The target was a Cupin 2 conserved barrel domain-containing protein from Nitrospirota.

Target sequence: MHIYNVSDLALNNECECVLGSTDLKTHACYLVYGVLKLDEKERLIKAGKGHEEIVCLTSGEVLLKGEKETFNLKQGQAFHIKGDEAYLMDNAGSVDAVYVIAGGHSEAHNHKWEG

Starting minibinder sequence: QELSDEEFKELIKEIAEEFIDIYIKDSGFSKKKKKRILKQMIFYVEREYDKDEDDDEEYFSKEKILEYDKDYIIDYLKLRKANKQ

Every structure and outcome below reflects a computational prediction of the interface, not a laboratory measurement.

Relative to the starting design, the first parent, p.Lys33Tyr/p.Arg47Gln was predicted to make a much poorer binder. Both mutations removed positive charges from binder helix 2. Lys33 had formed a salt bridge with target Glu42, while Arg47 had paired with target Glu16, lain against Val18 and Val32, and hydrogen-bonded to the Leu44 backbone. The variant could not be placed reliably, plausibly because neutral side chains suited these acidic partners less well.

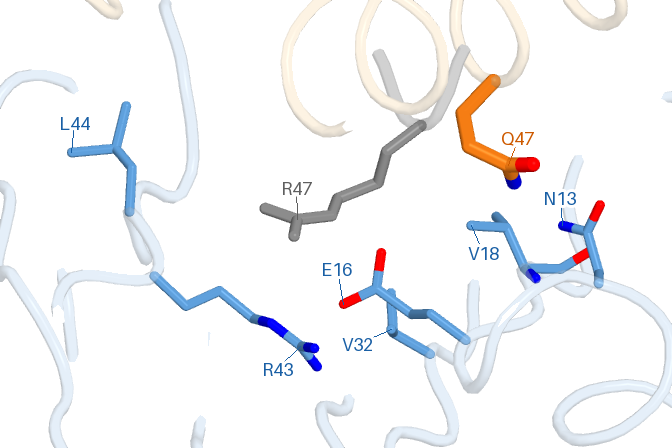
Binder p.Arg47Gln, overlaid on the parent's pose, with the old side chain gray, the new one orange and target residues including Glu16, Val18 and Val32 blue. Dashes in these pictures mark polar contacts in a single prediction; the text goes by what most predictions agree on, which may be fewer bonds.

The p.Glu48Arg/p.Asp50Gly/p.Glu53Met variant was compared with the parent, and its predicted binding was judged far worse. Binder Asp50 had rested on target Val18, and binder Glu53, in the following loop, had hydrogen-bonded to target Ser21 and Thr22. Binder Glu48 had made only glancing contact. No dependable complex emerged; glycine may have loosened the end of helix 2, although its effect was not isolated.

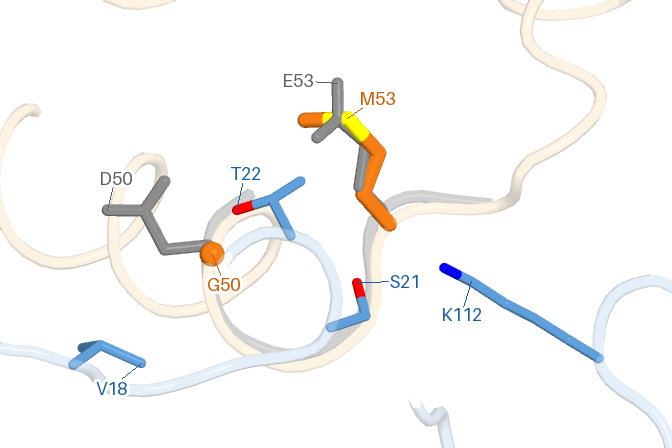
Binder p.Asp50Gly/p.Glu53Met with target Val18, Ser21 and Thr22.

When p.Phe43Leu/p.Tyr72Asn was introduced, modelled binding was weakened. Binder residue 43 exchanged contact with target Glu14 for Glu16. On helix 3, Asn72 still touched target Leu44 and added a hydrogen bond to Lys46, but binder Tyr44 and Asp75 lost their packing against that leucine. Replacing the aromatic rings may have loosened the fit.

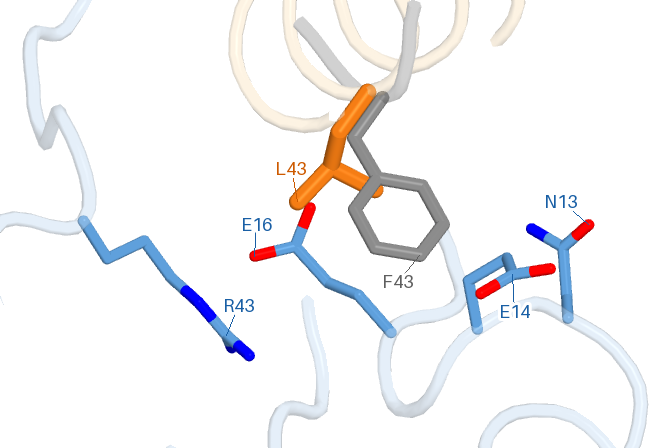
Binder p.Phe43Leu with target Glu14, Glu16 and Arg43.

Against the parent, p.Tyr44Asn/p.Arg47Phe/p.Lys51Ser was predicted to leave a far poorer binder, with no well-defined binding mode. Binder Tyr44 had covered target Leu44 and Lys46. Binder Lys51 had lain along target Tyr30 and His51, bonding to the Lys46 and Ala47 backbone and pairing with target Glu53. Serine lacks that reach and charge, and phenylalanine could not reproduce the polar contacts of binder Arg47, so helix 2 probably lost several anchors together.

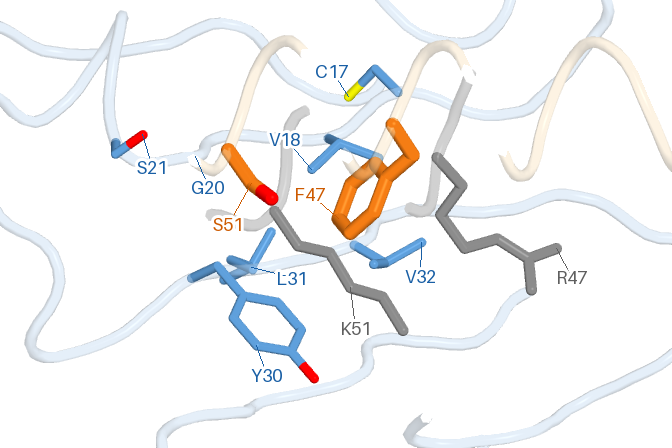
Binder p.Arg47Phe/p.Lys51Ser, overlaid on the parent's pose, with target Val18, Ser21, Tyr30 and Val32.

With p.Glu53Asp/p.Asp75Leu/p.Lys78Glu, engagement was expected to be roughly preserved, and the parent was retained. On binder helix 3, Leu75 replaced a salt bridge to target Lys46 with packing and stayed against Leu44, while Glu78 lost contact with target Glu67. The binder backbone at position 53 bonded to target His27 instead of Ser21. The original contacts at these positions thus appeared replaceable, at least in combination.

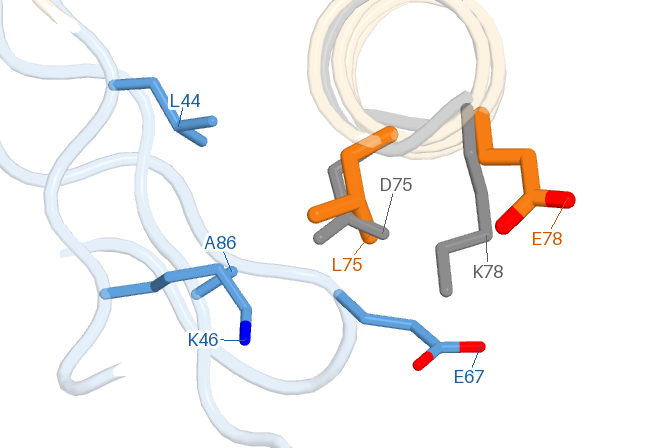
Binder p.Asp75Leu/p.Lys78Glu with target Leu44, Lys46 and Glu67.

Judged against the parent, p.Lys33Asn/p.Arg47Met conferred greatly diminished predicted binding, and the binder's placement became uncertain. Methionine could in principle cover target Val18 and Val32, but could neither pair with Glu16 nor donate a side-chain hydrogen bond. Hydrophobic length alone seemed insufficient, although the salt bridge from binder Lys33 to target Glu42 was again removed as well.

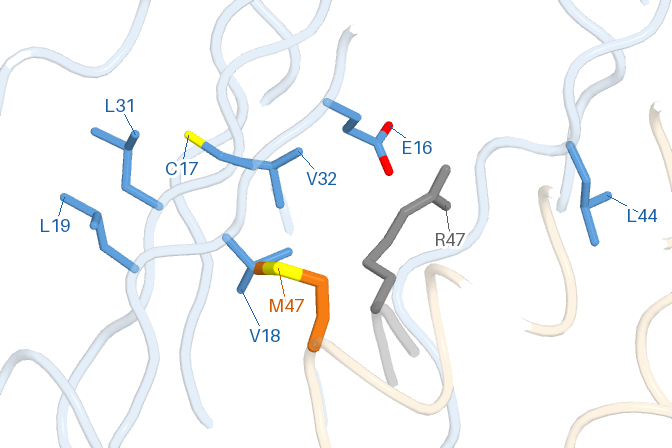
Binder p.Arg47Met, overlaid on the parent's pose, with target Glu16, Val18 and Val32.

Relative to the parent, p.Asp50Ala/p.Asp52Glu made a better predicted binder and was carried forward. Binder Ala50 kept the contact with target Val18 without holding a carboxylate against that nonpolar side chain. In the binder loop, the longer Glu52 gave up hydrogen bonds to target His27 and His105 to touch and bond with His51. Either change could have supplied the gain.

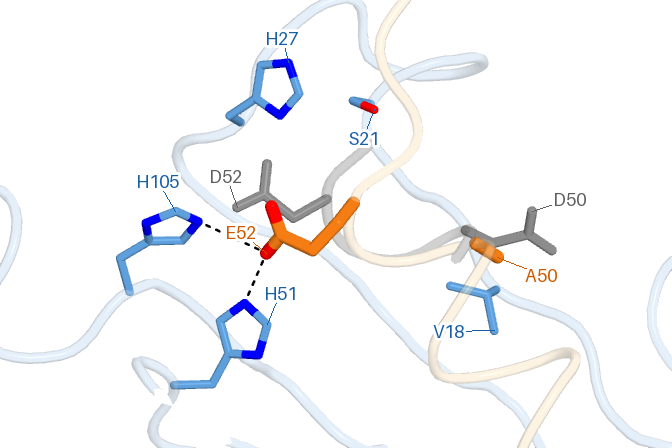
Binder p.Asp50Ala/p.Asp52Glu with target Val18, His27, His51 and His105.

The p.Arg47Ser/p.Leu79Gln variant was assessed against this new parent, and its computed binding was far worse. No reliable arrangement was found. Serine was presumably too short to span target Glu16, Val18 and Val32. Glutamine also introduced a polar amide where binder Leu79 had nestled among target Gly66, Glu67, Ala86, Tyr87 and Leu88.

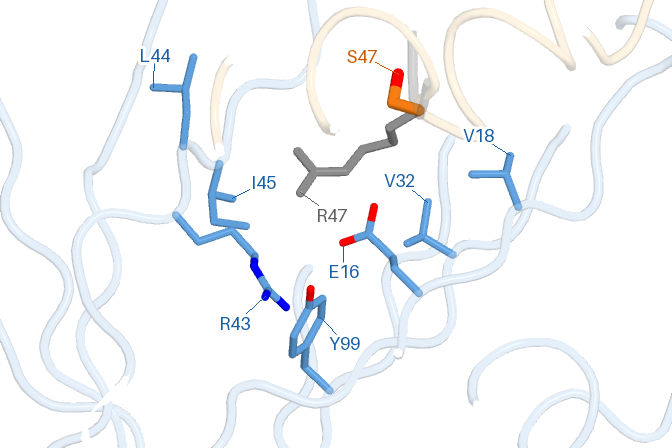
Binder p.Arg47Ser, overlaid on the parent's pose, with target Glu16, Val18, Val32 and Leu44.

When p.Arg47Lys/p.Tyr76Leu/p.Leu79Trp was introduced, predicted binding was greatly weakened and the binder shifted. Its Lys47 retained the salt bridge to target Glu16 but missed Val32 and the Leu44 backbone, suggesting that charge supplied only part of arginine's role. Binder Leu76 lost the hydrogen bond to target Glu42, and the bulky Trp79 no longer met target Ala86 or Tyr87.

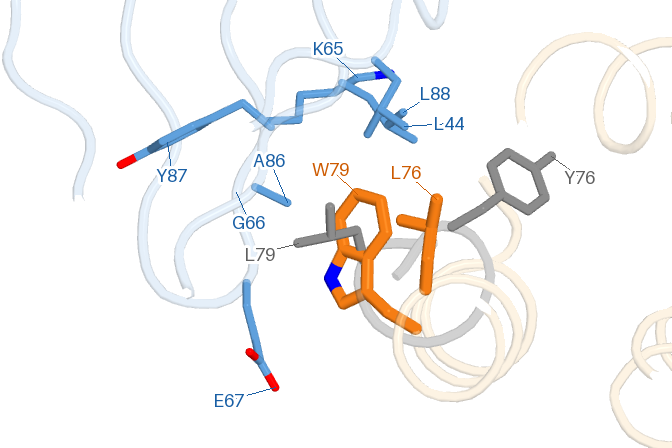
Binder p.Tyr76Leu/p.Leu79Trp with target Leu44, Glu67 and Leu88.

Against the parent, p.Arg47Glu/p.Lys78Glu was predicted to give a much poorer binder. It adopted a different pose, in which its Glu47 hydrogen-bonded to target Ser21 and its Glu78 had no lasting partner. Since p.Lys78Glu had been tolerated in an earlier combination, repulsion between binder Glu47 and target Glu16 was the likelier cause.

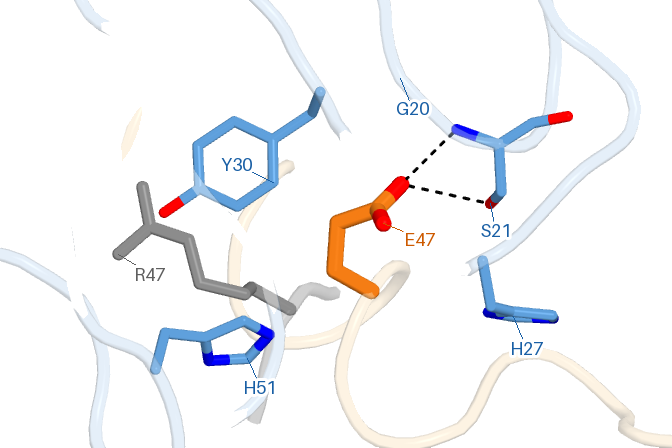
Binder p.Arg47Glu, with the parent overlaid on the variant's pose, beside target Ser21, His27 and Tyr30.

With p.Lys9Leu/p.Glu52Leu/p.Leu79Arg, engagement was expected to be severely impaired, and no convincing complex was obtained. The new leucines could not make the hydrogen bonds from binder Lys9, on helix 1, to target Asn13 or from binder Glu52 to target His51. Binder Arg79 also brought a long, charged side chain to the patch around target Ala86 and Leu88, which probably preferred a compact nonpolar one.

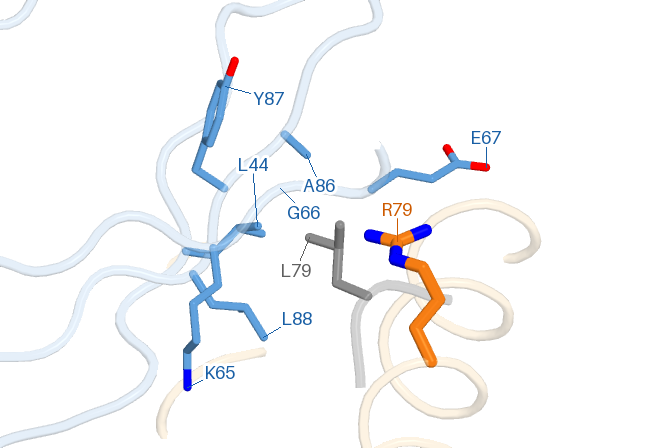
Binder p.Leu79Arg with target Gly66, Glu67, Ala86, Tyr87 and Leu88.

Judged against the parent, p.Lys13Arg/p.Gln40Asp/p.Glu48Gln conferred improved predicted binding, and this variant became the parent. From binder helix 1, Arg13 formed a salt bridge with target Glu14, where lysine had found no steady partner. Binder Asp40 exchanged hydrogen bonds to target Glu40 and Arg43 for a salt bridge with Arg43, while binder Gln48 remained peripheral. Better charge pairing was a plausible explanation, although no mutation was tested alone.

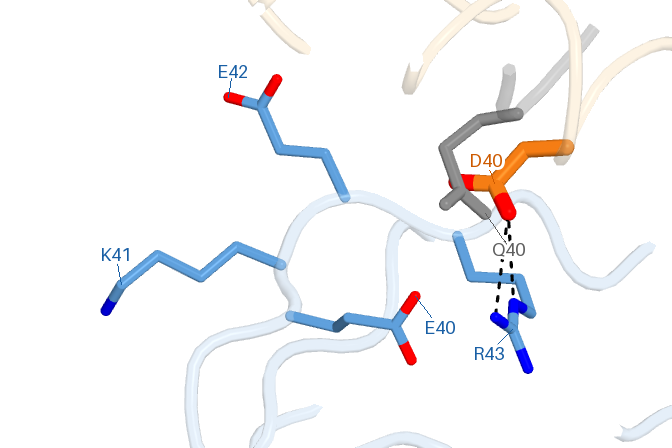
Binder p.Gln40Asp with target Glu40, Glu42 and Arg43.

Relative to this parent, p.Phe43Tyr/p.Glu57Asp/p.Asp75Lys made a much poorer predicted binder, with a displaced pose. Binder Tyr43 hydrogen-bonded to target Glu16 instead of lying across Glu14, Glu16 and Arg43. Binder Lys75 lost contact with target Leu44 and Lys46, perhaps repelled by the latter, which had tolerated a neutral leucine. A new hydrogen bond from binder loop residue Asp57 to target His109 did not compensate.

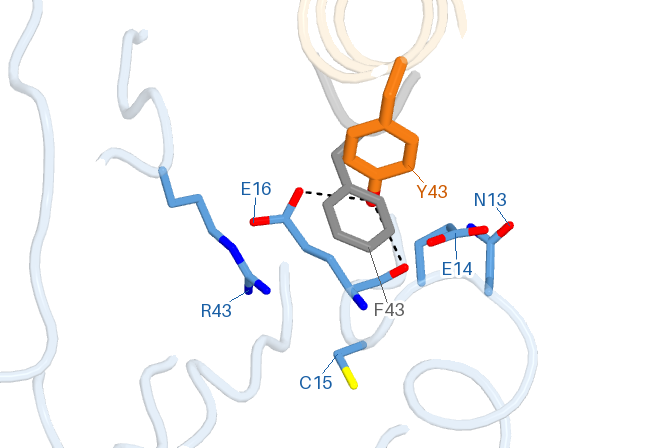
Binder p.Phe43Tyr with target Glu14, Glu16 and Arg43.

The p.Arg13Glu/p.Lys39Gln/p.Ala50Thr variant was compared with the parent, and its modelled binding was far worse. Binder positions 13 and 39 lost their salt bridges to target Glu14 and Glu40, respectively. As the pose shifted, binder Thr50 only grazed target Val18 and lost the backbone hydrogen bond to Ser21. Charge reversal beside an acidic loop and a branched residue near the helix end may both have contributed.

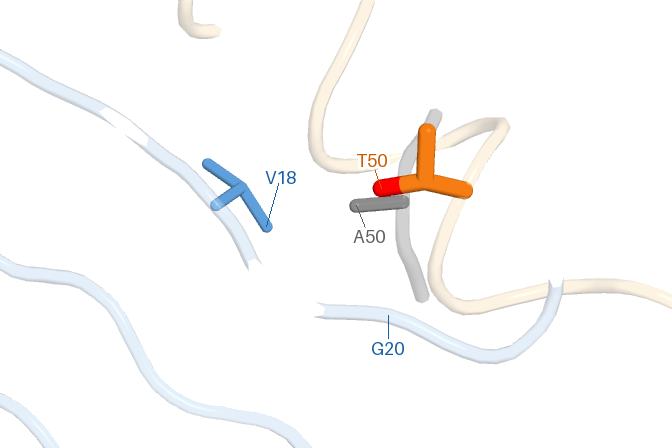
Binder p.Ala50Thr with target Val18 and Gly20.

When p.Glu53Met/p.Asp55Asn/p.Lys78Asn was introduced, computed binding was weakened. Binder loop positions 53 and 55 had little contact before or after. The clearest loss was the salt bridge from binder Lys78 to target Glu67. That pairing had been absent from the starting design, which might explain why replacing this lysine had been tolerated there.

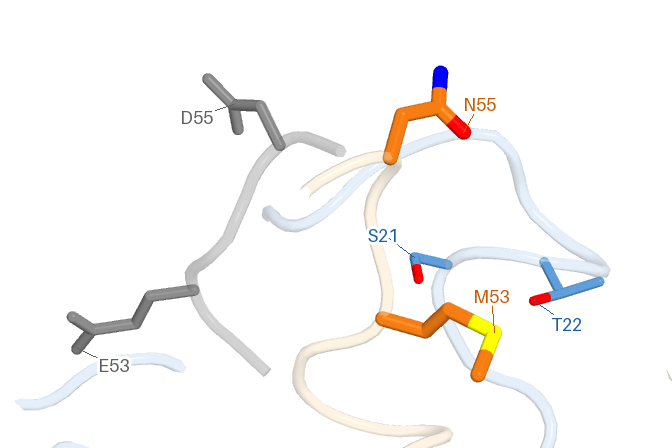
Binder p.Glu53Met/p.Asp55Asn, with the parent overlaid on the variant's pose, beside target Ser21 and Thr22.

Against the parent, p.Phe43Leu/p.Lys51Ala/p.Asp55Phe was predicted to leave a far poorer binder. Its Ala51 still touched target Tyr30 and His51, but lost the salt bridge to target Glu53 and the hydrogen bonds to Tyr30 and the Ala47 backbone, suggesting that lysine's charged tip mattered. Binder Leu43 also kept only target Glu16 as a partner, while binder Phe55 merely brushed target His27.

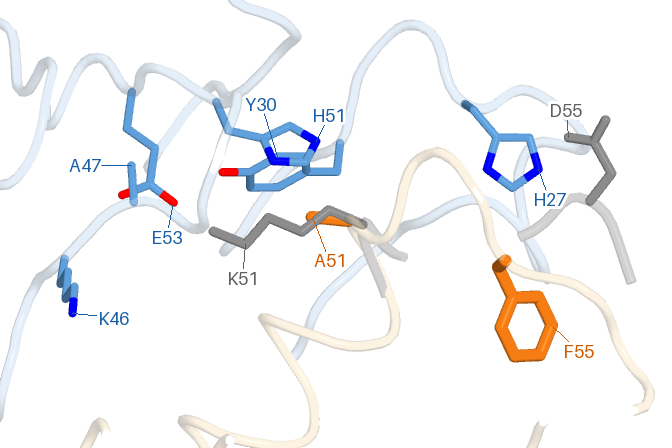
Binder p.Lys51Ala/p.Asp55Phe with target His27, Tyr30, His51 and Glu53.

With p.Phe43Leu/p.Lys51Glu/p.Glu53Gln, engagement was expected to be strongly impaired. Binder Glu51 retained only contact with target Tyr30, and its charge probably conflicted with target Glu53. Binder Leu43 scarcely reached the target, and a new hydrogen bond from binder Gln53 to target Thr22 did not offset these losses.

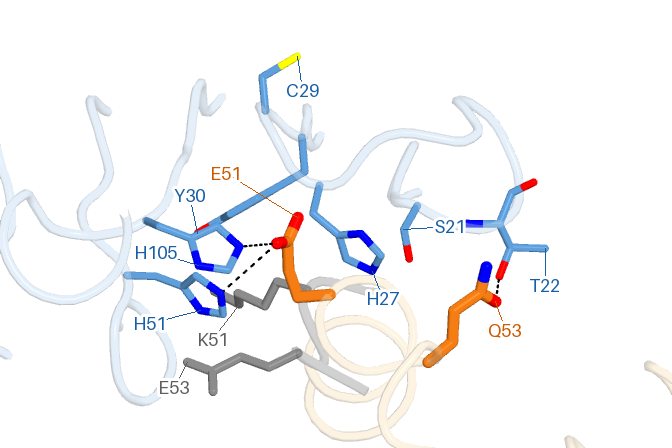
Binder p.Lys51Glu/p.Glu53Gln with target Thr22, Tyr30 and His51.

Judged against the parent, p.Phe43Arg/p.Tyr76Ser conferred sharply diminished predicted binding. Binder Arg43 bonded to the backbone of target Glu14 but lay near the like charge of target Arg43. On helix 3, the small Ser76 lost tyrosine's hydrogen bond to target Glu42 and its packing against Glu42 and Leu88. Either change could have been costly.

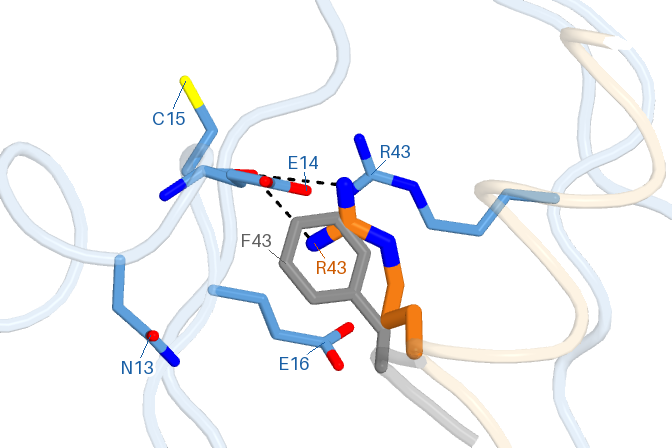
Binder p.Phe43Arg with target Glu14, Glu16 and Arg43.

Relative to the parent, p.Lys39Val/p.Phe43Arg made a roughly equivalent predicted binder and was not carried forward. Binder Val39 still touched target Glu14, and binder Arg43 took over the salt bridge to target Glu40. Arginine was therefore acceptable here, suggesting that the preceding variant had suffered from losing binder Tyr76, or from placing arginine beside binder Lys39. The salt bridges of binder Arg13 and Asp40 disappeared without an evident net cost.

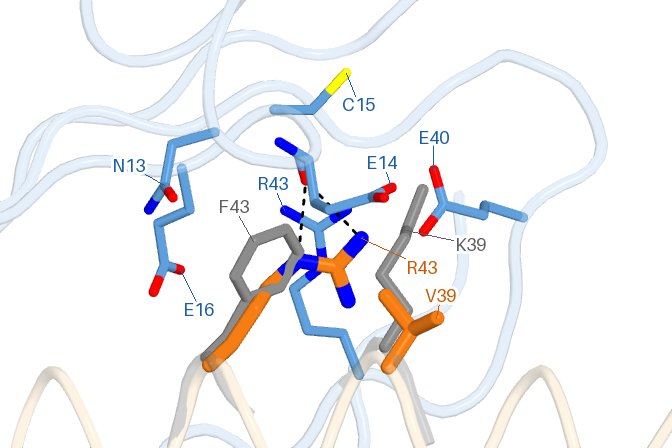
Binder p.Lys39Val/p.Phe43Arg with target Glu14, Glu16, Glu40 and Arg43.

The best design overall carried p.Lys13Arg/p.Gln40Asp/p.Glu48Gln/p.Asp50Ala/p.Asp52Glu. It was predicted to bind far better than the starting design, with a confidently modelled interface.

Final sequence: QELSDEEFKELIREIAEEFIDIYIKDSGFSKKKKKRILKDMIFYVERQYAKEEDDDEEYFSKEKILEYDKDYIIDYLKLRKANKQ

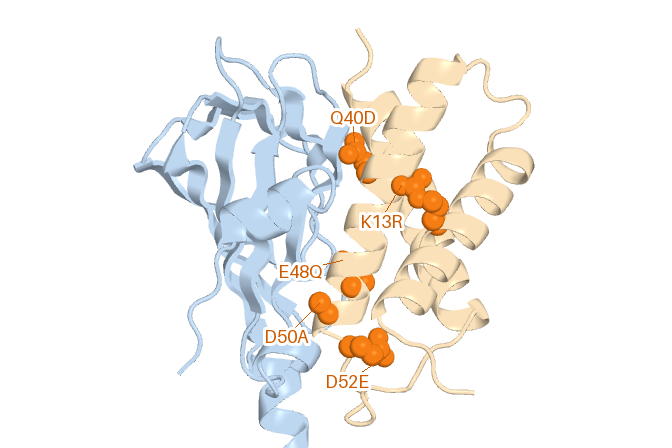
The final complex, with the target pale blue, the binder pale orange and side chains differing from the start shown as orange spheres.

The predictions favored an interface carried by binder helices 2 and 3, although individual roles remained inferences because mutations always came in groups. On helix 2, they favored long cationic side chains that also packed and donated hydrogen bonds: Arg47 facing target Glu16, Val32 and the Leu44 backbone, and Lys51 facing target Tyr30, His51 and Glu53. On helix 3, they favored an aromatic hydrogen-bond donor, Tyr76, against target Glu42 and Leu88, and the compact, nonpolar Leu79 against target Ala86 to Leu88. Binder Tyr44 and Tyr72 covered target Leu44, while binder Lys33 and Arg80 paired with target Glu42.

Predicted gains accompanied a small nonpolar residue at binder position 50 together with Glu52, and complementary charges at positions 13 and 40. Binder position 43 accommodated phenylalanine, or arginine alongside Val39, whereas variants with leucine or tyrosine there fared worse. The predictions disfavored variants that replaced binder Arg47, Lys51, Tyr76 or Leu79, or that set like charges opposite target Glu14, Glu16, Lys46 or Glu53.